Scientist: The target is an HPt domain-containing protein from Vibrio: MDEFNLLQNDKIVSLSAQVGEEMMSALLDLFKQELQQYIGQVESIDINSQTREQIARTCHAIKGSAPSFGAILLTEKAAEMDGFYKQQRFSEFDQQCAGLLSILRRTVYKLEQLQQQLR
The starting nanobody, numbered sequentially, is: QVQLVESGGGLVRTGGSLRLSCAASGSEYGYYITKWYRQAPGLQREWIATILPRGKTFYASSVEGRFTGSRENEETVYLYLNNLEPEDTAVYYCEVFDLSTLQSYWGQGTQVTVSS

Computed backbone of the complex, before any changes:
């Protein structure tokens, strides 16, 4: 269940058919690089108003890009956290950061496996 | 629904430069691939450049080194046309592919005319 929603193959195949193999490779590289940057931002152990705002901007960015790659778990977590931030429910927002980091790391691992298979 | 506005075309002498603009609006997240095409009278539409969401750009060999694409932000891309020649005369179109919806949108075209 979780593996299917981590990176949906049928979404990747559909996107690849639309944009072509060369472009799909570039998009996967882009998405992975973005997620690796986000991991670095979330790994901060010092949550405050400034770092919380940065993580919220990251959640907003994930909501923009992740659906296109079928990264359902990541999309859902980011949407949930974005909602908590906008409602100023900061305790609930903070509680989700570890889960976000876990999903980010698992998604990058899945992307690396996918890229090796498509070489 | 995404709305596109192309602009920046016009009349220029051989060797001149222009900046074309493609602005897309109507999507909350704006995660797009933007492509530039041109079509001269009596010819088939020709792909000339592709700009990814983060600004990485690919060019057709016919324009590489003379044309430069850039992404200003999620909604707006530019195409810089340098060292223009009469054969560059065409209507230039942008196509925006919305990665979240898998839908394409086309601009109305902007005329570029290069005089001898």
């Amino acid at each position: 269940m979780d593996e299917f929603n981590l990176l949906q193959n049928d979404k990747i195949v559909s996107l690849s058919a639309q944009v072509g193999e060369e472009m799909m490779s570039a998009l996967l590289d882009l998405f992975k690089q973005e997620l690796q940057q986000y991991i670095g931002q979330v790994e901060s152990i010092d949550i405050n108003s400034q770092t919380r705002e940065q993580i919220a901007r990251t959640c907003h960015a994930i909501k923009g890009s992740a659906p296109s790659f079928g990264a359902i778990l990541l999309t859902e977590k980011a949407a949930e956290m974005d909602g908590f931030y906008k409602q100023q429910r900061f305790s609930e927002f903070d509680q989700q950061c570890a889960g976000l980091l876990s999903i980010l790391r698992r998604t990058v691992y899945k992307l690396e496996q996918l890229q090796q298979q498509l070489r | 629904q995404v709305q596109l506005v192309e602009s920046g075309g016009g009349l220029v002498r051989t060797g001149g430069s222009l900046r074309l603009s493609c602005a897309a609006s109507g999507s909350e997240y704006g995660y797009y691939i933007t492509k530039w095409y041109r079509q001269a009278p009596g010819l088939q539409r020709e792909w000339i450049a592709t700009i990814l969401p983060r600004g990485k750009t690919f060019y057709a060999s016919s324009v590489e080194g003379r044309f430069t694409g850039s992404r200003e932000n999620e909604e707006t891309v530019y195409l810089y046309l340098n060292n223009l020649e009469p054969e560059d005369t065409a209507v230039y179109y942008c196509e925006v592919f919305d990665l979240s919806t898998l839908q394409s949108y086309w601009g109305q075209g902007t005329q570029v005319t290069v005089s001898s």
All structures and binding outcomes here are computed, not measured.

What happens with P to K at position 53 and F to N at position 58, both in CDR2?

Colleague: That is a large predicted loss. Binder P53 and F58 originally lie against target L30 and M23. Polar replacements may suit those hydrophobic partners poorly, but the mutant has no reliable placement, and neither mutation can be singled out.

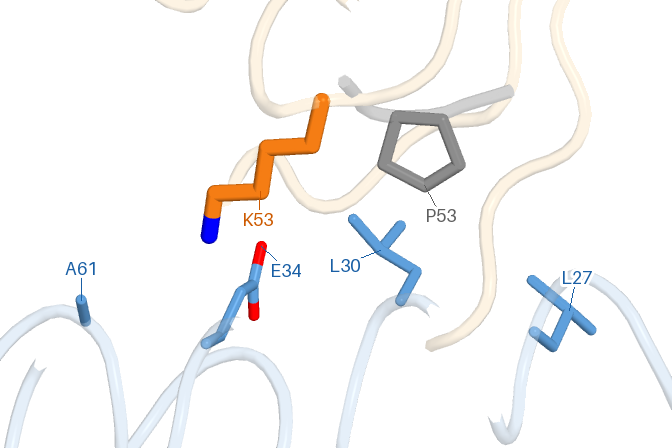
P to K at position 53 is shown with target L30 and E34, with the old side chain gray, the new one orange and target residues blue. In every panel, a dashed line is a polar contact in that particular model; a bond that most other predictions lack is treated as absent in the text.

Scientist: And Y to R at position 31, in CDR1?

Colleague: Computed binding is about unchanged, so the starting design stays. The tyrosine rests on target G64 and S65; arginine keeps S65 and forms a salt bridge with target E34. Binder Y29 and S100 lose hydrogen bonds to target K63 and S68, perhaps cancelling the benefit.

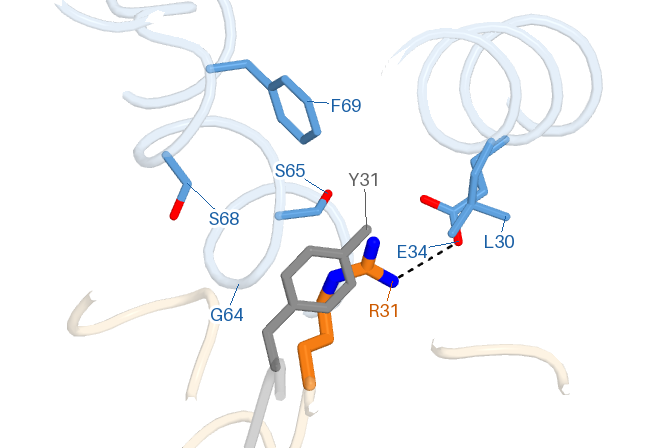
Y to R at position 31 is shown with target E34, G64 and S65.

Scientist: How about P to E at position 53 with S to R at position 100, in CDR3?

Colleague: Predicted affinity decreases sharply. Originally the proline touches target L30 and the serine makes a backbone hydrogen bond to target S68. The new charges might be repelled by target E34 and K11, respectively, but without a dependable pose that is conjecture.

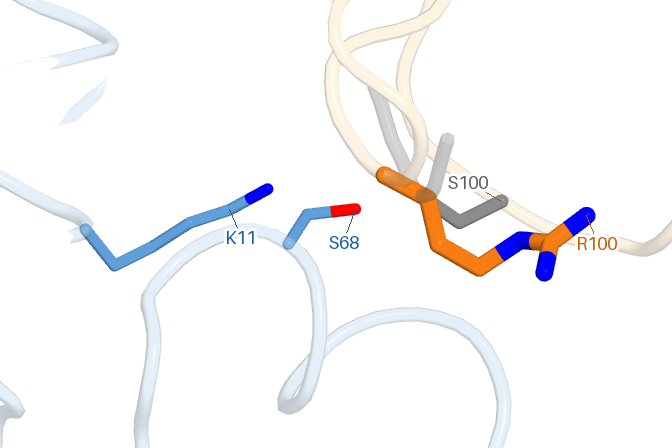
S to R at position 100 is shown with target K11 and S68.

Scientist: What does F to K at position 58 do alone?

Colleague: Predicted binding holds level, and the mutation is not kept. Lysine trades the ring's contact with target M23 for a salt bridge with target E22. Binder Y31 gains target F69 while binder T50 loses M23, so the exchange looks even.

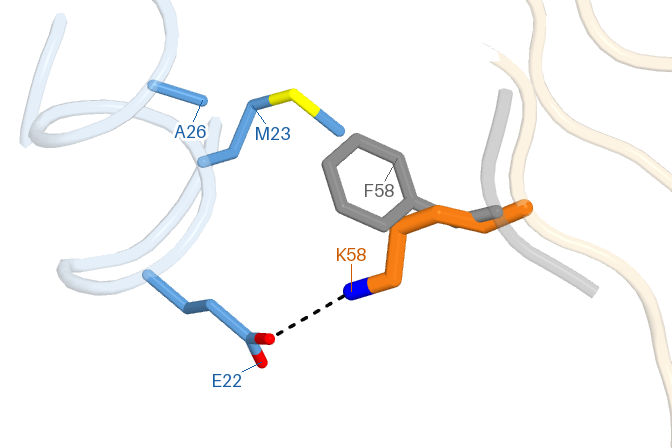
F to K at position 58 is shown with target E22, M23 and A26.

Scientist: And Y to D at position 31?

Colleague: This mutant is a poorer predicted binder, with an uncertain pose. Aspartate is probably too short to cover target G64 and S65 as tyrosine does, and its charge may be unwelcome near target E34.

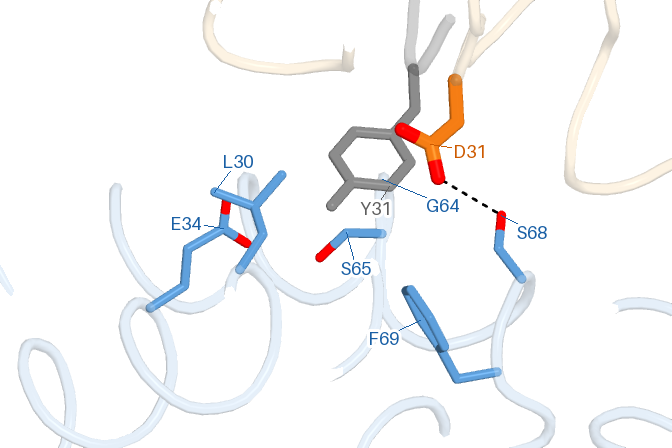
Y to D at position 31 is shown with target E34, G64 and S65.

Scientist: What about combining Y to R at position 31 with F to K at position 58?

Colleague: Computed binding goes down, although each alone is neutral. Both salt bridges form, to target E34 and E22, and the lysine touches target M23. But position 31 no longer covers target G64 or S65, and binder I33 and S100 lose their links to M23 and S68. Added charge pairs apparently cannot make up for that.

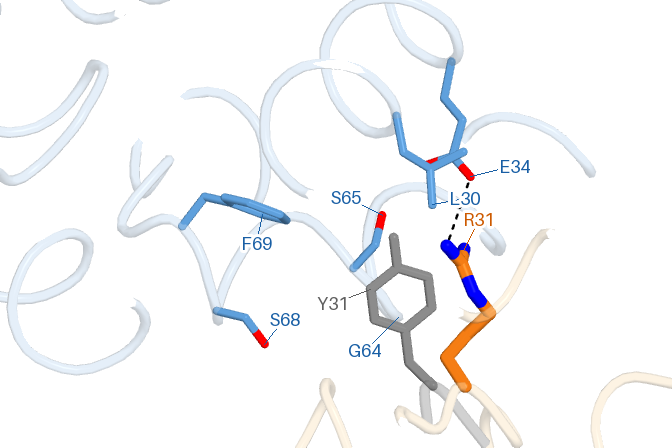
Y to R at position 31 is shown in the double mutant with target E34, G64 and S65.

Scientist: What comes of L to M at position 99, in CDR3?

Colleague: It gives a predicted gain and becomes the best design so far. Leucine contacts target L15 and L27, with a backbone hydrogen bond to target S68. Methionine keeps both leucines and also nestles against S68 and target F69. Its longer, flexible chain probably fits this mostly hydrophobic patch better, even though some binder contacts with target M23 and L30 disappear.

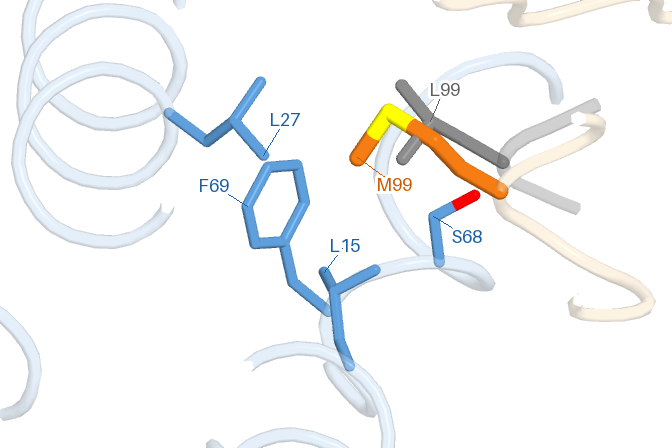
L to M at position 99 is shown with target L15, L27, S68 and F69.

Scientist: And M to H at that position?

Colleague: That is predicted to diminish binding greatly, and no trustworthy pose emerges. A rigid, polar ring is probably a poor substitute for methionine among target L15, L27 and F69.

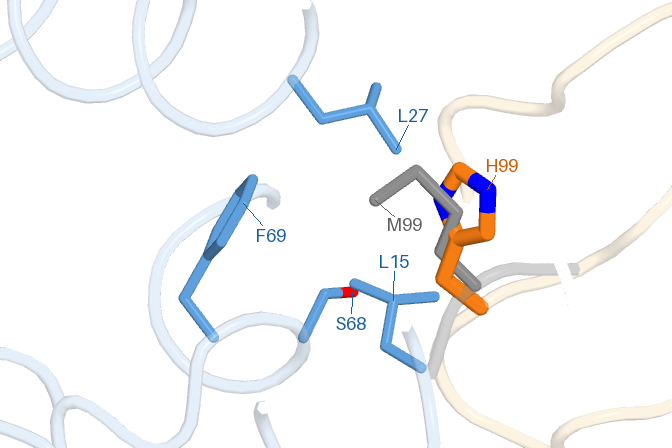
M to H at position 99 is laid onto the earlier design's pose with target L15, L27, S68 and F69.

Scientist: Keeping M99, what about F to K at position 58 with L to I at position 102, in CDR3?

Colleague: Predicted affinity increases, making this the best design so far. The phenylalanine only grazes target A26, whereas lysine pairs with target E22 and leans on M23. The pose shifts, taking position 102 from target S14, L15 and Q18 to K11, P67 and S68. Binder K35 also gains a hydrogen bond to the backbone of target Q18. The new seating may explain the gain, but neither mutation can take sole credit.

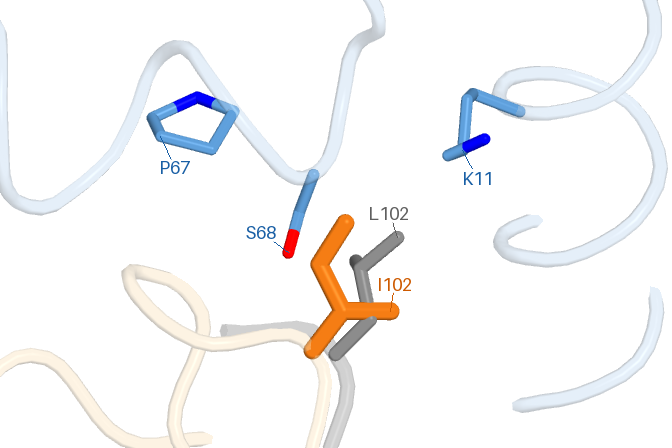
L to I at position 102 is shown with target K11, P67 and S68, the old binder laid onto the new pose.

Scientist: How does K to R at position 56, in CDR2, fare?

Colleague: There is no real predicted change, so lysine stays. Both side chains lie against target M23 and A26, presumably through their similar hydrocarbon stems.

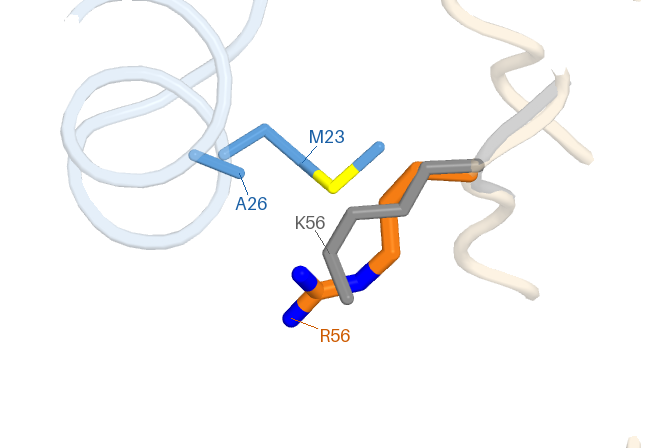
K to R at position 56 is shown with target M23 and A26.

Scientist: And G to P at position 30, in CDR1?

Colleague: It is predicted to boost binding, and this is now the best design so far. The contacts do not explain why: neither residue touches the target consistently, and binder Y29 loses contact with target G64. Proline restricts the backbone, so it may steady the loop in a useful shape.

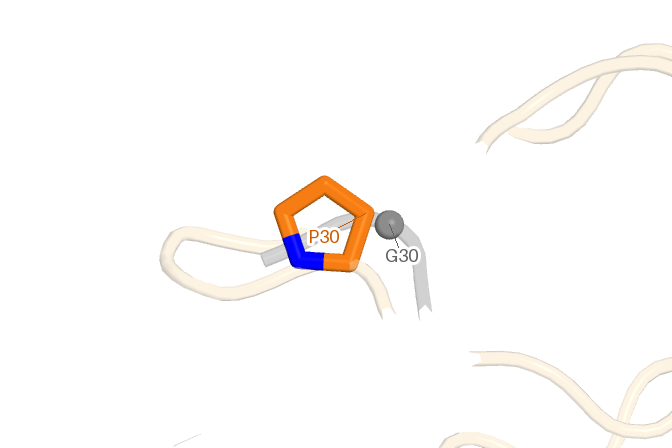
G to P at position 30 is shown, with no target residue close enough to draw.

Scientist: What if we reverse an earlier mutation, with I to L at position 102?

Colleague: Computed binding stays about the same, and isoleucine is retained. Leucine meets the same target K11, P67 and S68, suggesting that this pose does not depend on isoleucine's particular branching.

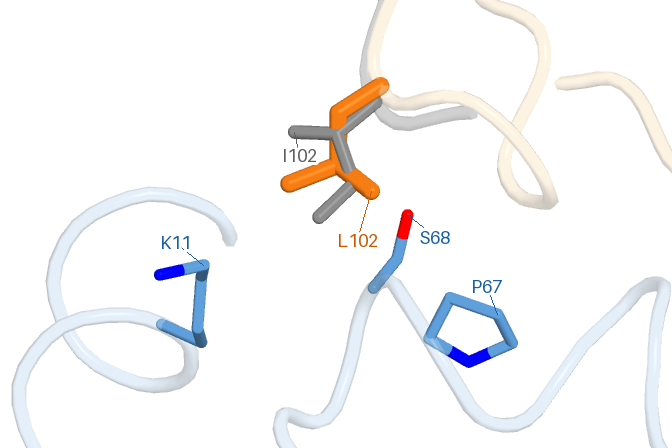
I to L at position 102 is shown with target K11, P67 and S68.

Scientist: What about L to V at position 52, in CDR2, with I to T at position 102?

Colleague: The pair brings a predicted loss. Valine preserves leucine's contacts with target M23 and L27, while the smaller, more polar threonine keeps target S68 but loses K11 and P67. That points toward position 102, though the shorter valine could contribute too.

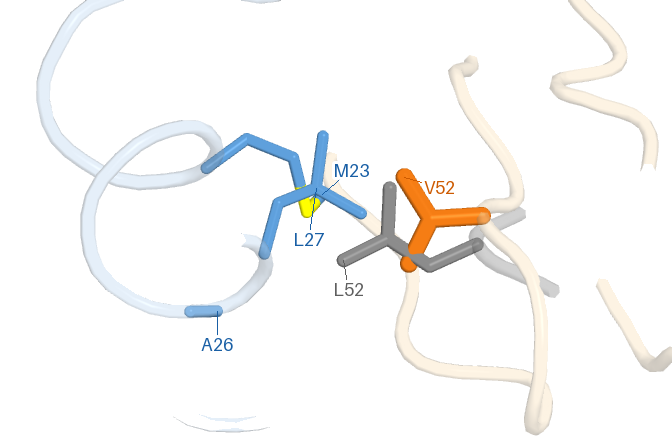
L to V at position 52 is shown with target M23, A26 and L27.

Scientist: And Y to Q at position 31?

Colleague: Predicted affinity decreases. In the best design so far, the tyrosine hydrogen-bonds to target E34 and spreads over E34, G64 and S65. Glutamine keeps only G64, and binder M99 loses target L15 while gaining S65. Reach seems to matter, since tyrosine and arginine can both engage E34.

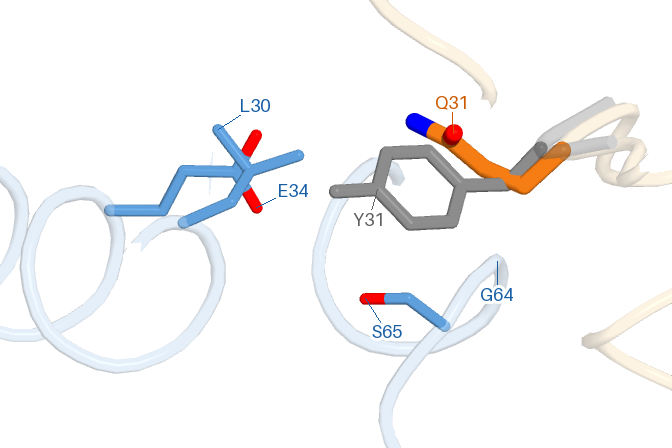
Y to Q at position 31 is shown with target E34, G64 and S65.

Scientist: What does T to P at position 50, in CDR2, do?

Colleague: Computed binding goes down steeply. Proline still touches target M23, as threonine does, but the pose shifts. Binder K35 loses its hydrogen bonds to target Q18, and binder I33 leaves target V19, despite new contacts for binder Y29 and Y31. Proline lacks a backbone NH and may distort the strand supporting this face.

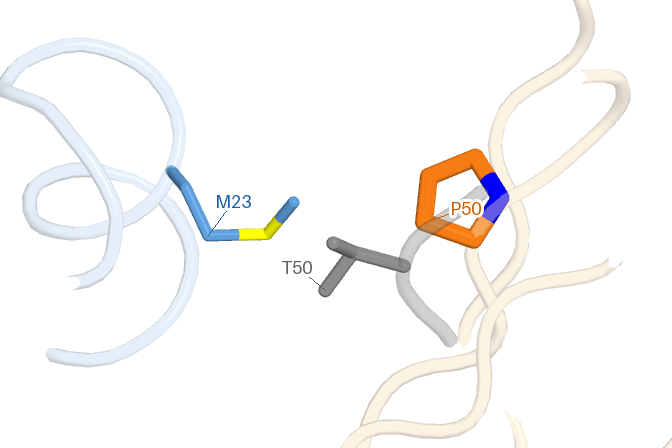
T to P at position 50 is shown with target M23.

Scientist: And M to Y at position 99?

Colleague: The mutant is a far poorer predicted binder and cannot be placed reliably. Methionine sits among target L15, L27 and F69, with backbone hydrogen bonds to target S68. Tyrosine, like histidine, may be too rigid and polar for that space.

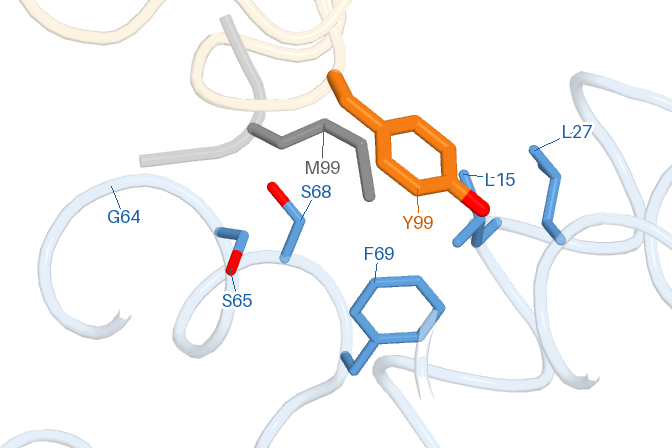
M to Y at position 99 is shown with target L15, L27, S68 and F69.

Scientist: Which design is best overall?

Colleague: The one carrying P30, K58, M99 and I102, a large predicted gain over the start with a confidently modelled interface: QVQLVESGGGLVRTGGSLRLSCAASGSEYPYYITKWYRQAPGLQREWIATILPRGKTKYASSVEGRFTGSRENEETVYLYLNNLEPEDTAVYYCEVFDMSTIQSYWGQGTQVTVSS

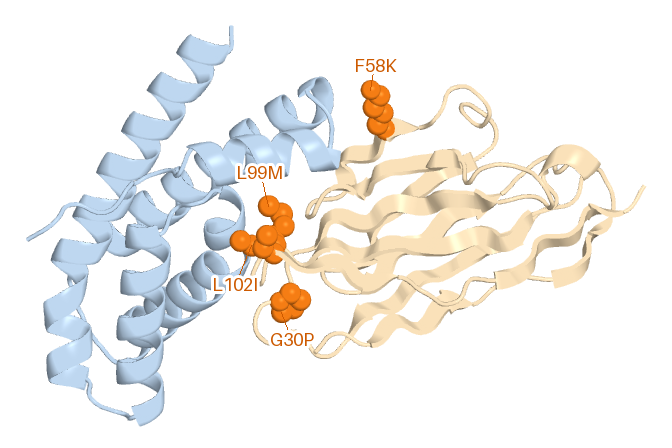
The final complex shows the target in pale blue, the binder in pale orange and the side chains that differ from the start as orange spheres.

Scientist: So what does this target want from a binder?

Colleague: The predictions favor a flexible hydrophobic side chain at binder position 99, best methionine, against target L15, L27 and F69. Around it, binder T50 and L52 cover target M23, and isoleucine or leucine at 102 meets target K11, P67 and S68. Position 31 favors tyrosine, spanning target E34, G64 and S65, with proline beside it at 30.

Polar contacts complete the modelled interface: binder R54 and K58 pair with target E34 and E22, binder K35 bonds to target Q18, and binder Y29 to target K63 and D82.

The predictions argue against polar rings at 99, aspartate or glutamine at 31, and proline at 50. Charges at 53 and threonine at 102 are suspect, though seen only alongside other mutations. An extra salt bridge is not expected to help when it costs existing packing and hydrogen bonds.